Nanobody variants against the bacterial co-chaperonin GroES

Target sequence: MKLRPIEDNVVVKIAAAAEEKTIGGIIIPDTAKEKPQIAEVIAVGTDEDLQAVVKVGDNVLYGKYSGTEVELDGEKYLILSKSDILAIVEE

Starting nanobody, numbered sequentially along the chain: QLQLVESGGGLVQAGGSMRLSCAASGFSDHSIMGWHRQAPGKQRELVAKIDRGRTDYDDSVKGRFTISRDNTKNTVYLQMNSLKVEDTAVYYCAAVTHEYDAVESYWGQGTQVTVSS

The two are predicted to dock like this:
């Protein structure tokens, strides 16, 4: 099975420790419903404006409950649109 | 051109051991590799996976099965010890690759493992 994002969509994967490393290493309780999450970009869609800003390997900040969850042979991914992405996280 | 080819299956007595091999030519070190199995009348289930040295196992095989990967030989192994009749199934090698524009899964043809009492 092949998952190829189109237009301004990206496939991302949530890092296992994402909820423990949100801002400057401070642990933020996950009881906050609106807290944004961080995921790694795995594949990038066909839109040229998207490709200019987001690249494979980037860590992106996105809103709660954004995107569509997809599972491929036991591996979980999330499909986000460009508008679901709030920021690129640089370290 | 990417292929997965299993070998090493066959008949073994309960309590015995068997090692499956998967030739995984063309798969990068960052591919997620795994073994699945399908018993007659059952759905295919994940047995073990390895992702850059990190391993994960189904509870039914923990302590008995070991997945390993030799990147120099492009081969993934499943060492199966203390085999039970319930382990009888077709065993499939699987891979998940990450490309710039796609995520893709690959499957081998499968190898039969039969555990006799």
């Amino acid at each position: 099975m092949k998952l190829r994002p189109i237009e301004d969509n990206v496939v991302v994967k949530i890092a296992a420790a994402a909820e423990e490393k949100t801002i400057g290493g401070i642990i933020i309780p996950d009881t906050a419903k609106e807290k944004p999450q961080i995921a790694e970009v795995i594949a990038v869609g066909t839109d040229e404006d998207l490709q200019a800003v987001v690249k494979v390997g980037d860590n992106v900040l996105y809103g709660k409950y954004s995107g569509t969850e997809v599972e491929l042979d036991g591996e979980k991914y999330l499909i986000l649109s460009k508008s679901d992405i709030l920021a690129i996280v640089e370290e | 051109q990417l292929q997965l080819v299993e070998s090493g299956g066959g008949l073994v007595q309960a309590g015995g051991s068997m090692r499956l091999s998967c030739a995984a030519s063309g798969f990068s070190d960052h591919s997620i590799m795994g073994w699945h199995r399908q018993a007659p009348g059952k759905q295919r289930e994940l047995v073990a996976k390895i992702d850059r040295g990190r391993t994960d196992y189904d509870d039914s095989v923990k302590g008995r099965f070991t997945i390993s990967r030799d990147n120099t030989k492009n081969t993934v192994y499943l060492q199966m010890n203390s085999l039970k009749v319930e382990d009888t199934a077709v065993y499939y090698c699987a891979a998940v690759t990450h490309e710039y524009d796609a995520v893709e899964s690959y499957w081998g043809q499968g190898t039969q493992v039969t555990v006799s009492s």

All structures and binding outcomes here are computed predictions, not laboratory measurements.

1. Problem: What do the binder mutations E99V and D101Y, both in CDR3, do together? Solution: They are predicted to weaken binding greatly. The original acidic residues only graze the target, E99 near I42 and A43, and D101 near L3, R4, P5, A43 and V44. The variant has no reliable pose, and these light contacts do not explain the loss.

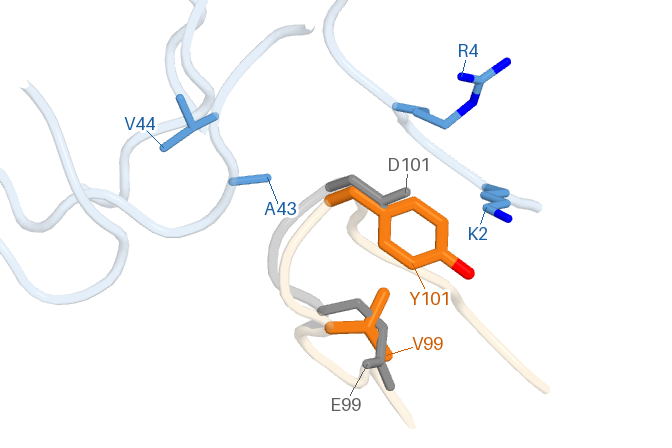
E99V and D101Y near target K2, R4, A43 and V44, with old side chains gray, new ones orange and target residues blue. Dashes in these pictures mark polar contacts in a single prediction; the description keeps to bonds found in a majority of the models.

2. Problem: How does E104D in CDR3 fare? Solution: It is expected to hurt. E104 rests against target K2, whereas the variant cannot be placed with confidence. Aspartate keeps the charge, so its shorter reach may be responsible.

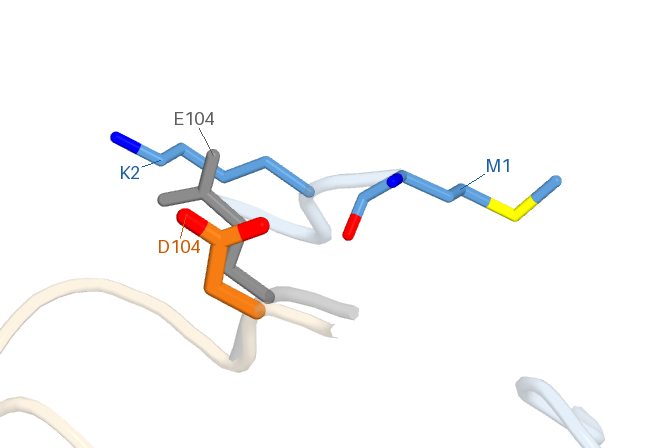
E104D beside target M1 and K2.

3. Problem: What follows from pairing V96R with E104H in CDR3? Solution: The predicted effect is strongly negative. V96 lies against target L72 and E104 against target K2, but no dependable pose remains after mutation. A charge beside leucine or a lost acid beside lysine could each contribute.

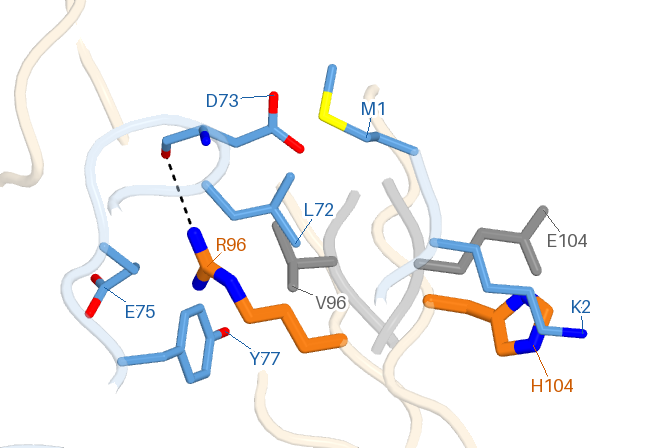
V96R and E104H with target K2, L72, D73 and E75.

4. Problem: What does D101L do alone? Solution: It is expected to hurt badly. D101 only brushes the target around R4 and V44, yet leucine leaves the binder's placement uncertain. The aspartate appears to matter for reasons its contacts do not reveal.

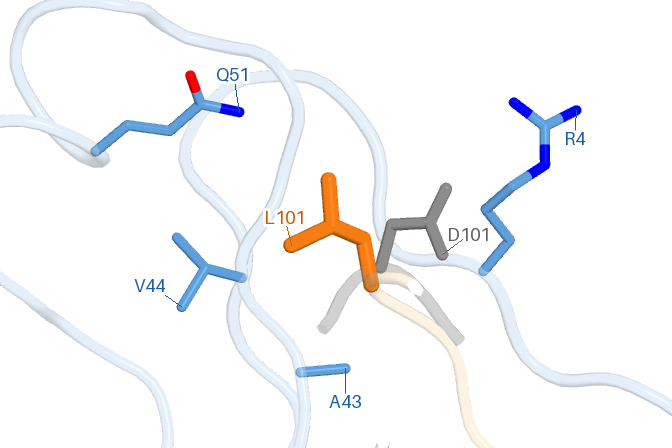
D101L near target R4, A43, V44 and Q51.

5. Problem: What is the effect of H30R in CDR1? Solution: It is predicted to strengthen binding. H30 has no lasting contact, while R30 lightly touches target V41, I42 and V56, suggesting that the longer side chain usefully extends the interface. H30R enters the working design.

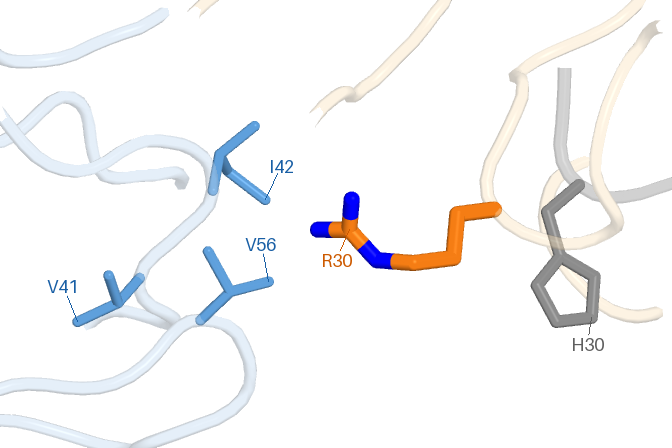
H30R with target V41, I42 and V56.

6. Problem: How does the working design respond to S105M in CDR3? Solution: The predicted effect is negative. Methionine keeps the backbone pairing with target M1 and packs against target L72 and D73, but lacks serine's side-chain hydrogen bonds to M1 and D73. Binder W107 also loses its bond to D73, and a new one from binder K49 to the D73 backbone apparently cannot compensate.

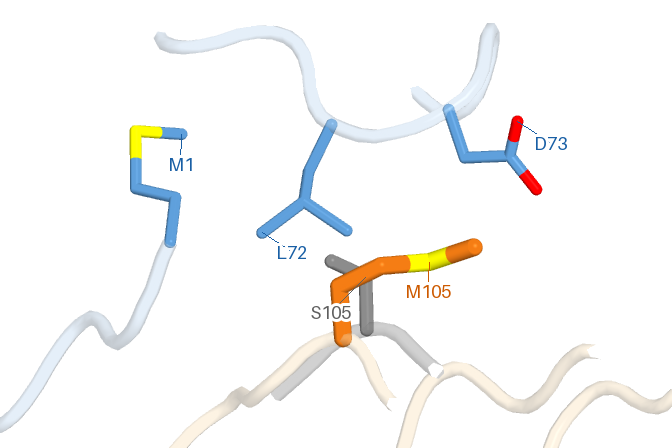
S105M beside target M1, L72 and D73.

7. Problem: What happens with H98F in CDR3? Solution: Binding is predicted to weaken sharply. H98 sits against target I42 and Y77 and hydrogen-bonds to Y77. Phenylalanine has no ring nitrogen to make that bond, which may be why no convincing pose emerges.

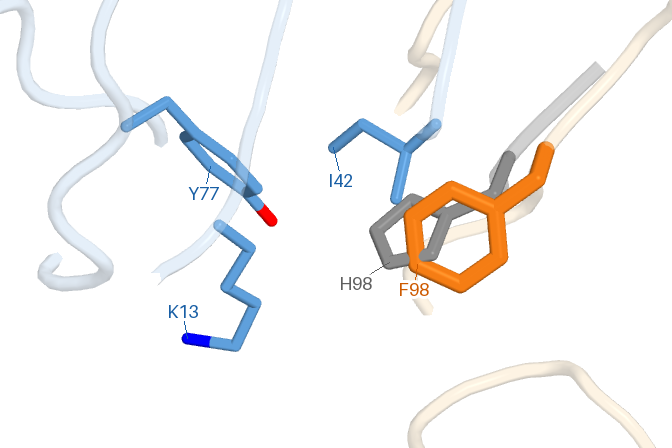
H98F with target K13, I42 and Y77.

8. Problem: And H98W at the same position? Solution: It too is expected to hurt greatly, with no reliable pose. Tryptophan can donate a hydrogen bond, but its larger ring probably cannot reproduce histidine's fit against target I42 and Y77.

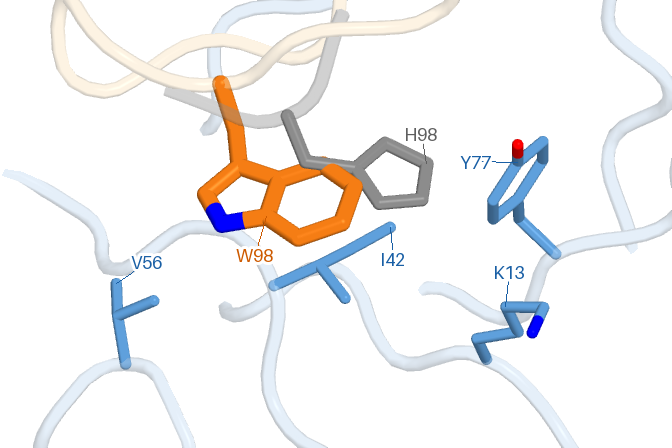
H98W with target K13, I42, V56 and Y77.

9. Problem: What comes of combining I32L in CDR1 with S105Q? Solution: The predicted effect is strongly negative. L32 still touches target E75 but leaves K13. Q105 bonds to target D73 but loses the side-chain bond to target M1, and binder W107 loses its D73 bond. New contacts, including a salt bridge from binder D51 to target K13, seem insufficient. Either mutation could be responsible.

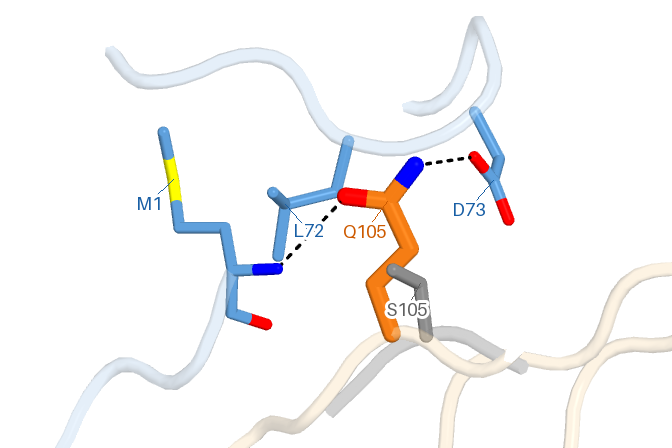
S105Q beside target M1, L72 and D73.

10. Problem: How does S105D compare with the working design? Solution: It is predicted to weaken binding. Aspartate retains the bonding to target M1 but replaces the hydrogen bond to target D73 with closely spaced negative charges. Repulsion likely outweighs a new bond from binder R30 to the target I42 backbone.

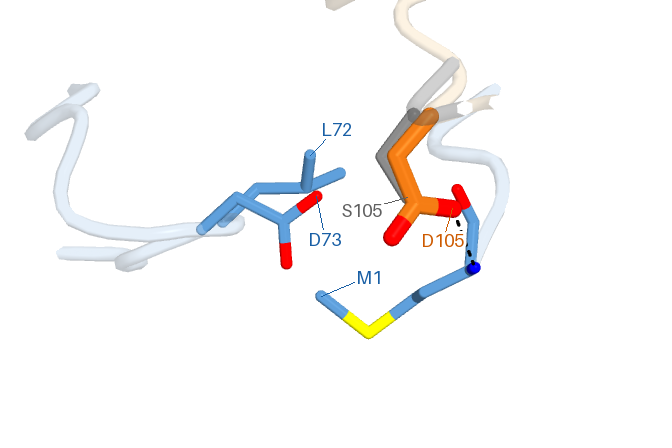
S105D beside target M1, L72 and D73.

11. Problem: What do Y100P and V103I do together in CDR3? Solution: They are expected to help. Their respective backbone hydrogen bonds to target V44 and L3 persist. Where V103 packs against target Y77, the larger I103 also reaches L3, V11 and L72. Binder V96 loses contact with L72, and binder E104 loses a salt bridge to target K2. Fuller hydrophobic packing or a proline-stiffened loop could explain the gain, but neither mutation is tested alone. Both join the working design.

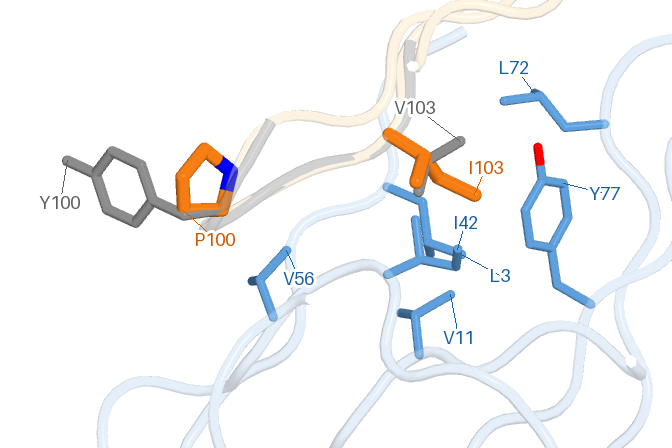
Y100P and V103I among target L3, V11, I42, L72 and Y77.

12. Problem: What is the result of H98F with D101N? Solution: The pair is predicted to weaken binding severely, leaving no trustworthy pose. H98F removes the group that bonds to target Y77 and is already damaging alone, so the effect of neutralizing D101 remains unknown.

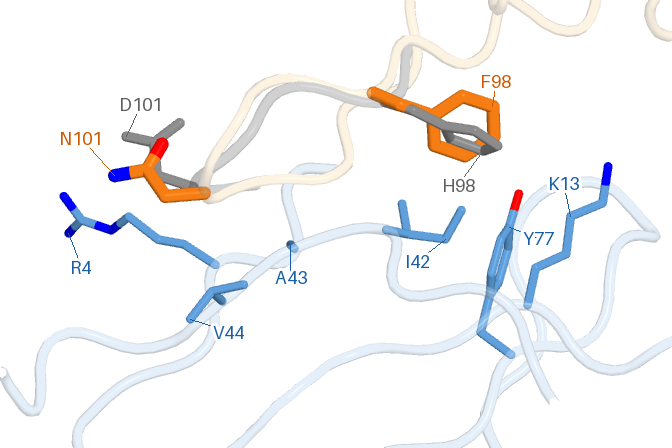
H98F and D101N near target R4, I42, V44 and Y77.

13. Problem: How do K49L in CDR2 and A102F in CDR3 fare? Solution: They are expected to hurt substantially. L49 touches target E75 but cannot form lysine's salt bridge, while F102 contacts target K2 and R4 as alanine does. Binder S105 also loses its bond to target D73, although binder D51 and V96 gain contacts. The missing bridge is a plausible cause, but phenylalanine's bulk may contribute.

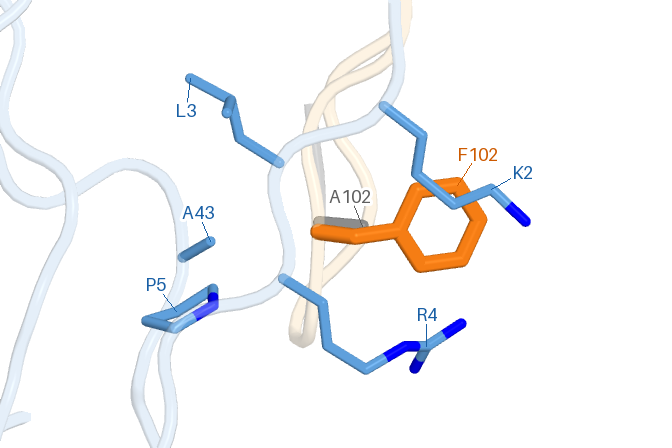
A102F against target K2, L3, R4, P5 and A43.

14. Problem: What happens when E99L accompanies I103R? Solution: A large negative effect is predicted, and the pose is uncertain. Arginine would bring charge into the hydrophobic patch of target L3, V11, L72 and Y77, which is probably costly. Losing E99, which skims target I42 and A43, may also matter.

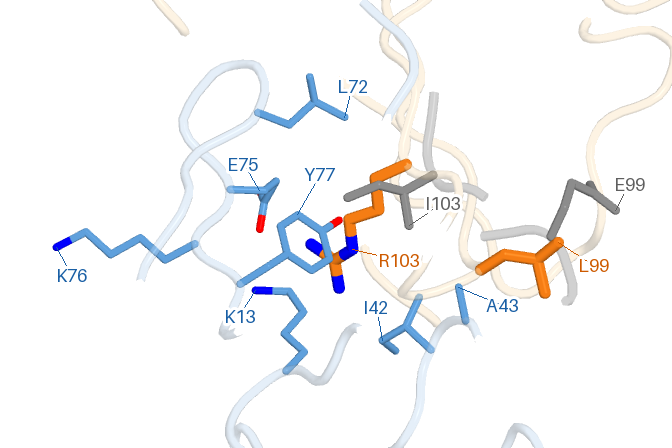
E99L and I103R laid onto the earlier design's pose, near target I42, A43, L72 and Y77.

15. Problem: What does A102S do? Solution: Predicted binding is essentially unchanged. Serine lies against target K2 and R4 just as alanine does, and its hydroxyl seems to add nothing. The working design keeps A102.

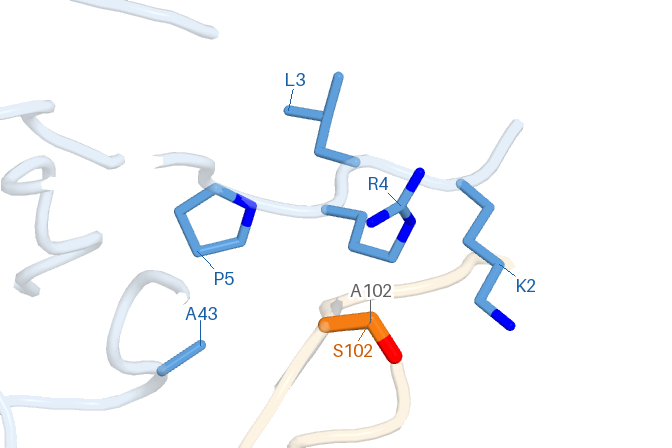
A102S against target K2, L3, R4, P5 and A43.

16. Problem: What is the effect of V96I? Solution: The predicted effect is positive. In the working design V96 touches target Y77, whereas I96 rests on target L72 and E75. The extra carbon probably fills this space better without adding charge. V96I is carried forward.

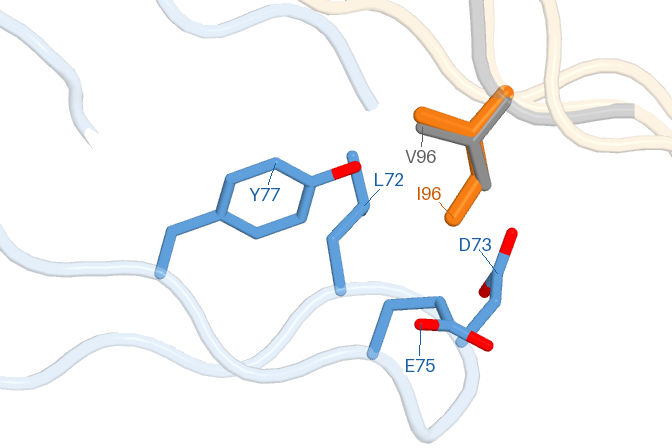
V96I with target L72, D73, E75 and Y77.

17. Problem: What do P100L and I103P do together? Solution: They are predicted to weaken binding drastically, with no credible pose. Proline at 103 lacks an amide hydrogen and isoleucine's reach, so it may disrupt both the backbone pairing with target L3 and the surrounding packing. The role of P100L, at the backbone bond to target V44, cannot be separated out.

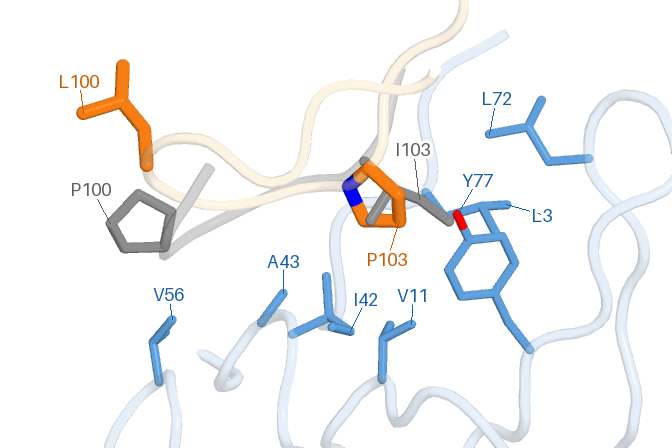
P100L and I103P among target L3, V11, I42, L72 and Y77.

The best design overall carries H30R, V96I, Y100P and V103I, and is predicted to bind far better than the starting nanobody.

Final sequence: QLQLVESGGGLVQAGGSMRLSCAASGFSDRSIMGWHRQAPGKQRELVAKIDRGRTDYDDSVKGRFTISRDNTKNTVYLQMNSLKVEDTAVYYCAAITHEPDAIESYWGQGTQVTVSS

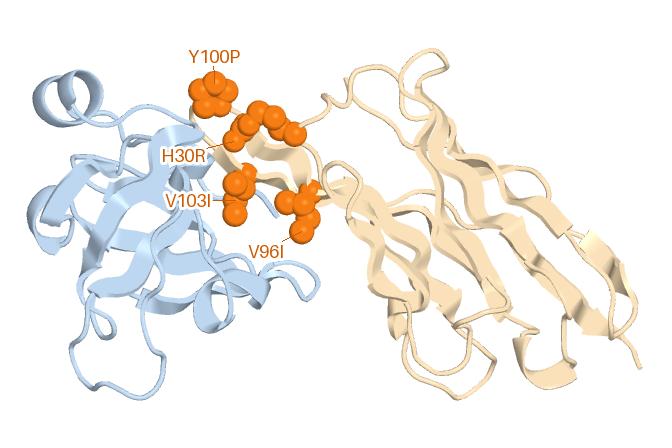
The final complex, with the target pale blue, the binder pale orange and side chains that differ from the start as orange spheres.

Against GroES, the predictions favor a CDR3 whose backbone at positions 100, 103 and 105 pairs with target V44, L3 and M1. They favor isoleucine at binder 96 and, together with P100, at 103, packing around target L72. Polar binder residues complete the interface: H98 bonds to target Y77, S105 and W107 to target D73, and R30 to the target I42 backbone, while binder K49 and R52 form salt bridges with target E75 and E40. Alanine or serine suits binder position 102, and D101 and E104 are best retained.

In the binder, the predictions disfavor larger aromatic rings at 98 and longer or acidic side chains at 105. On the less certain evidence of paired mutations, they also advise against arginine at 96 or 103, proline at 103, and hydrophobic replacements for K49 or E99.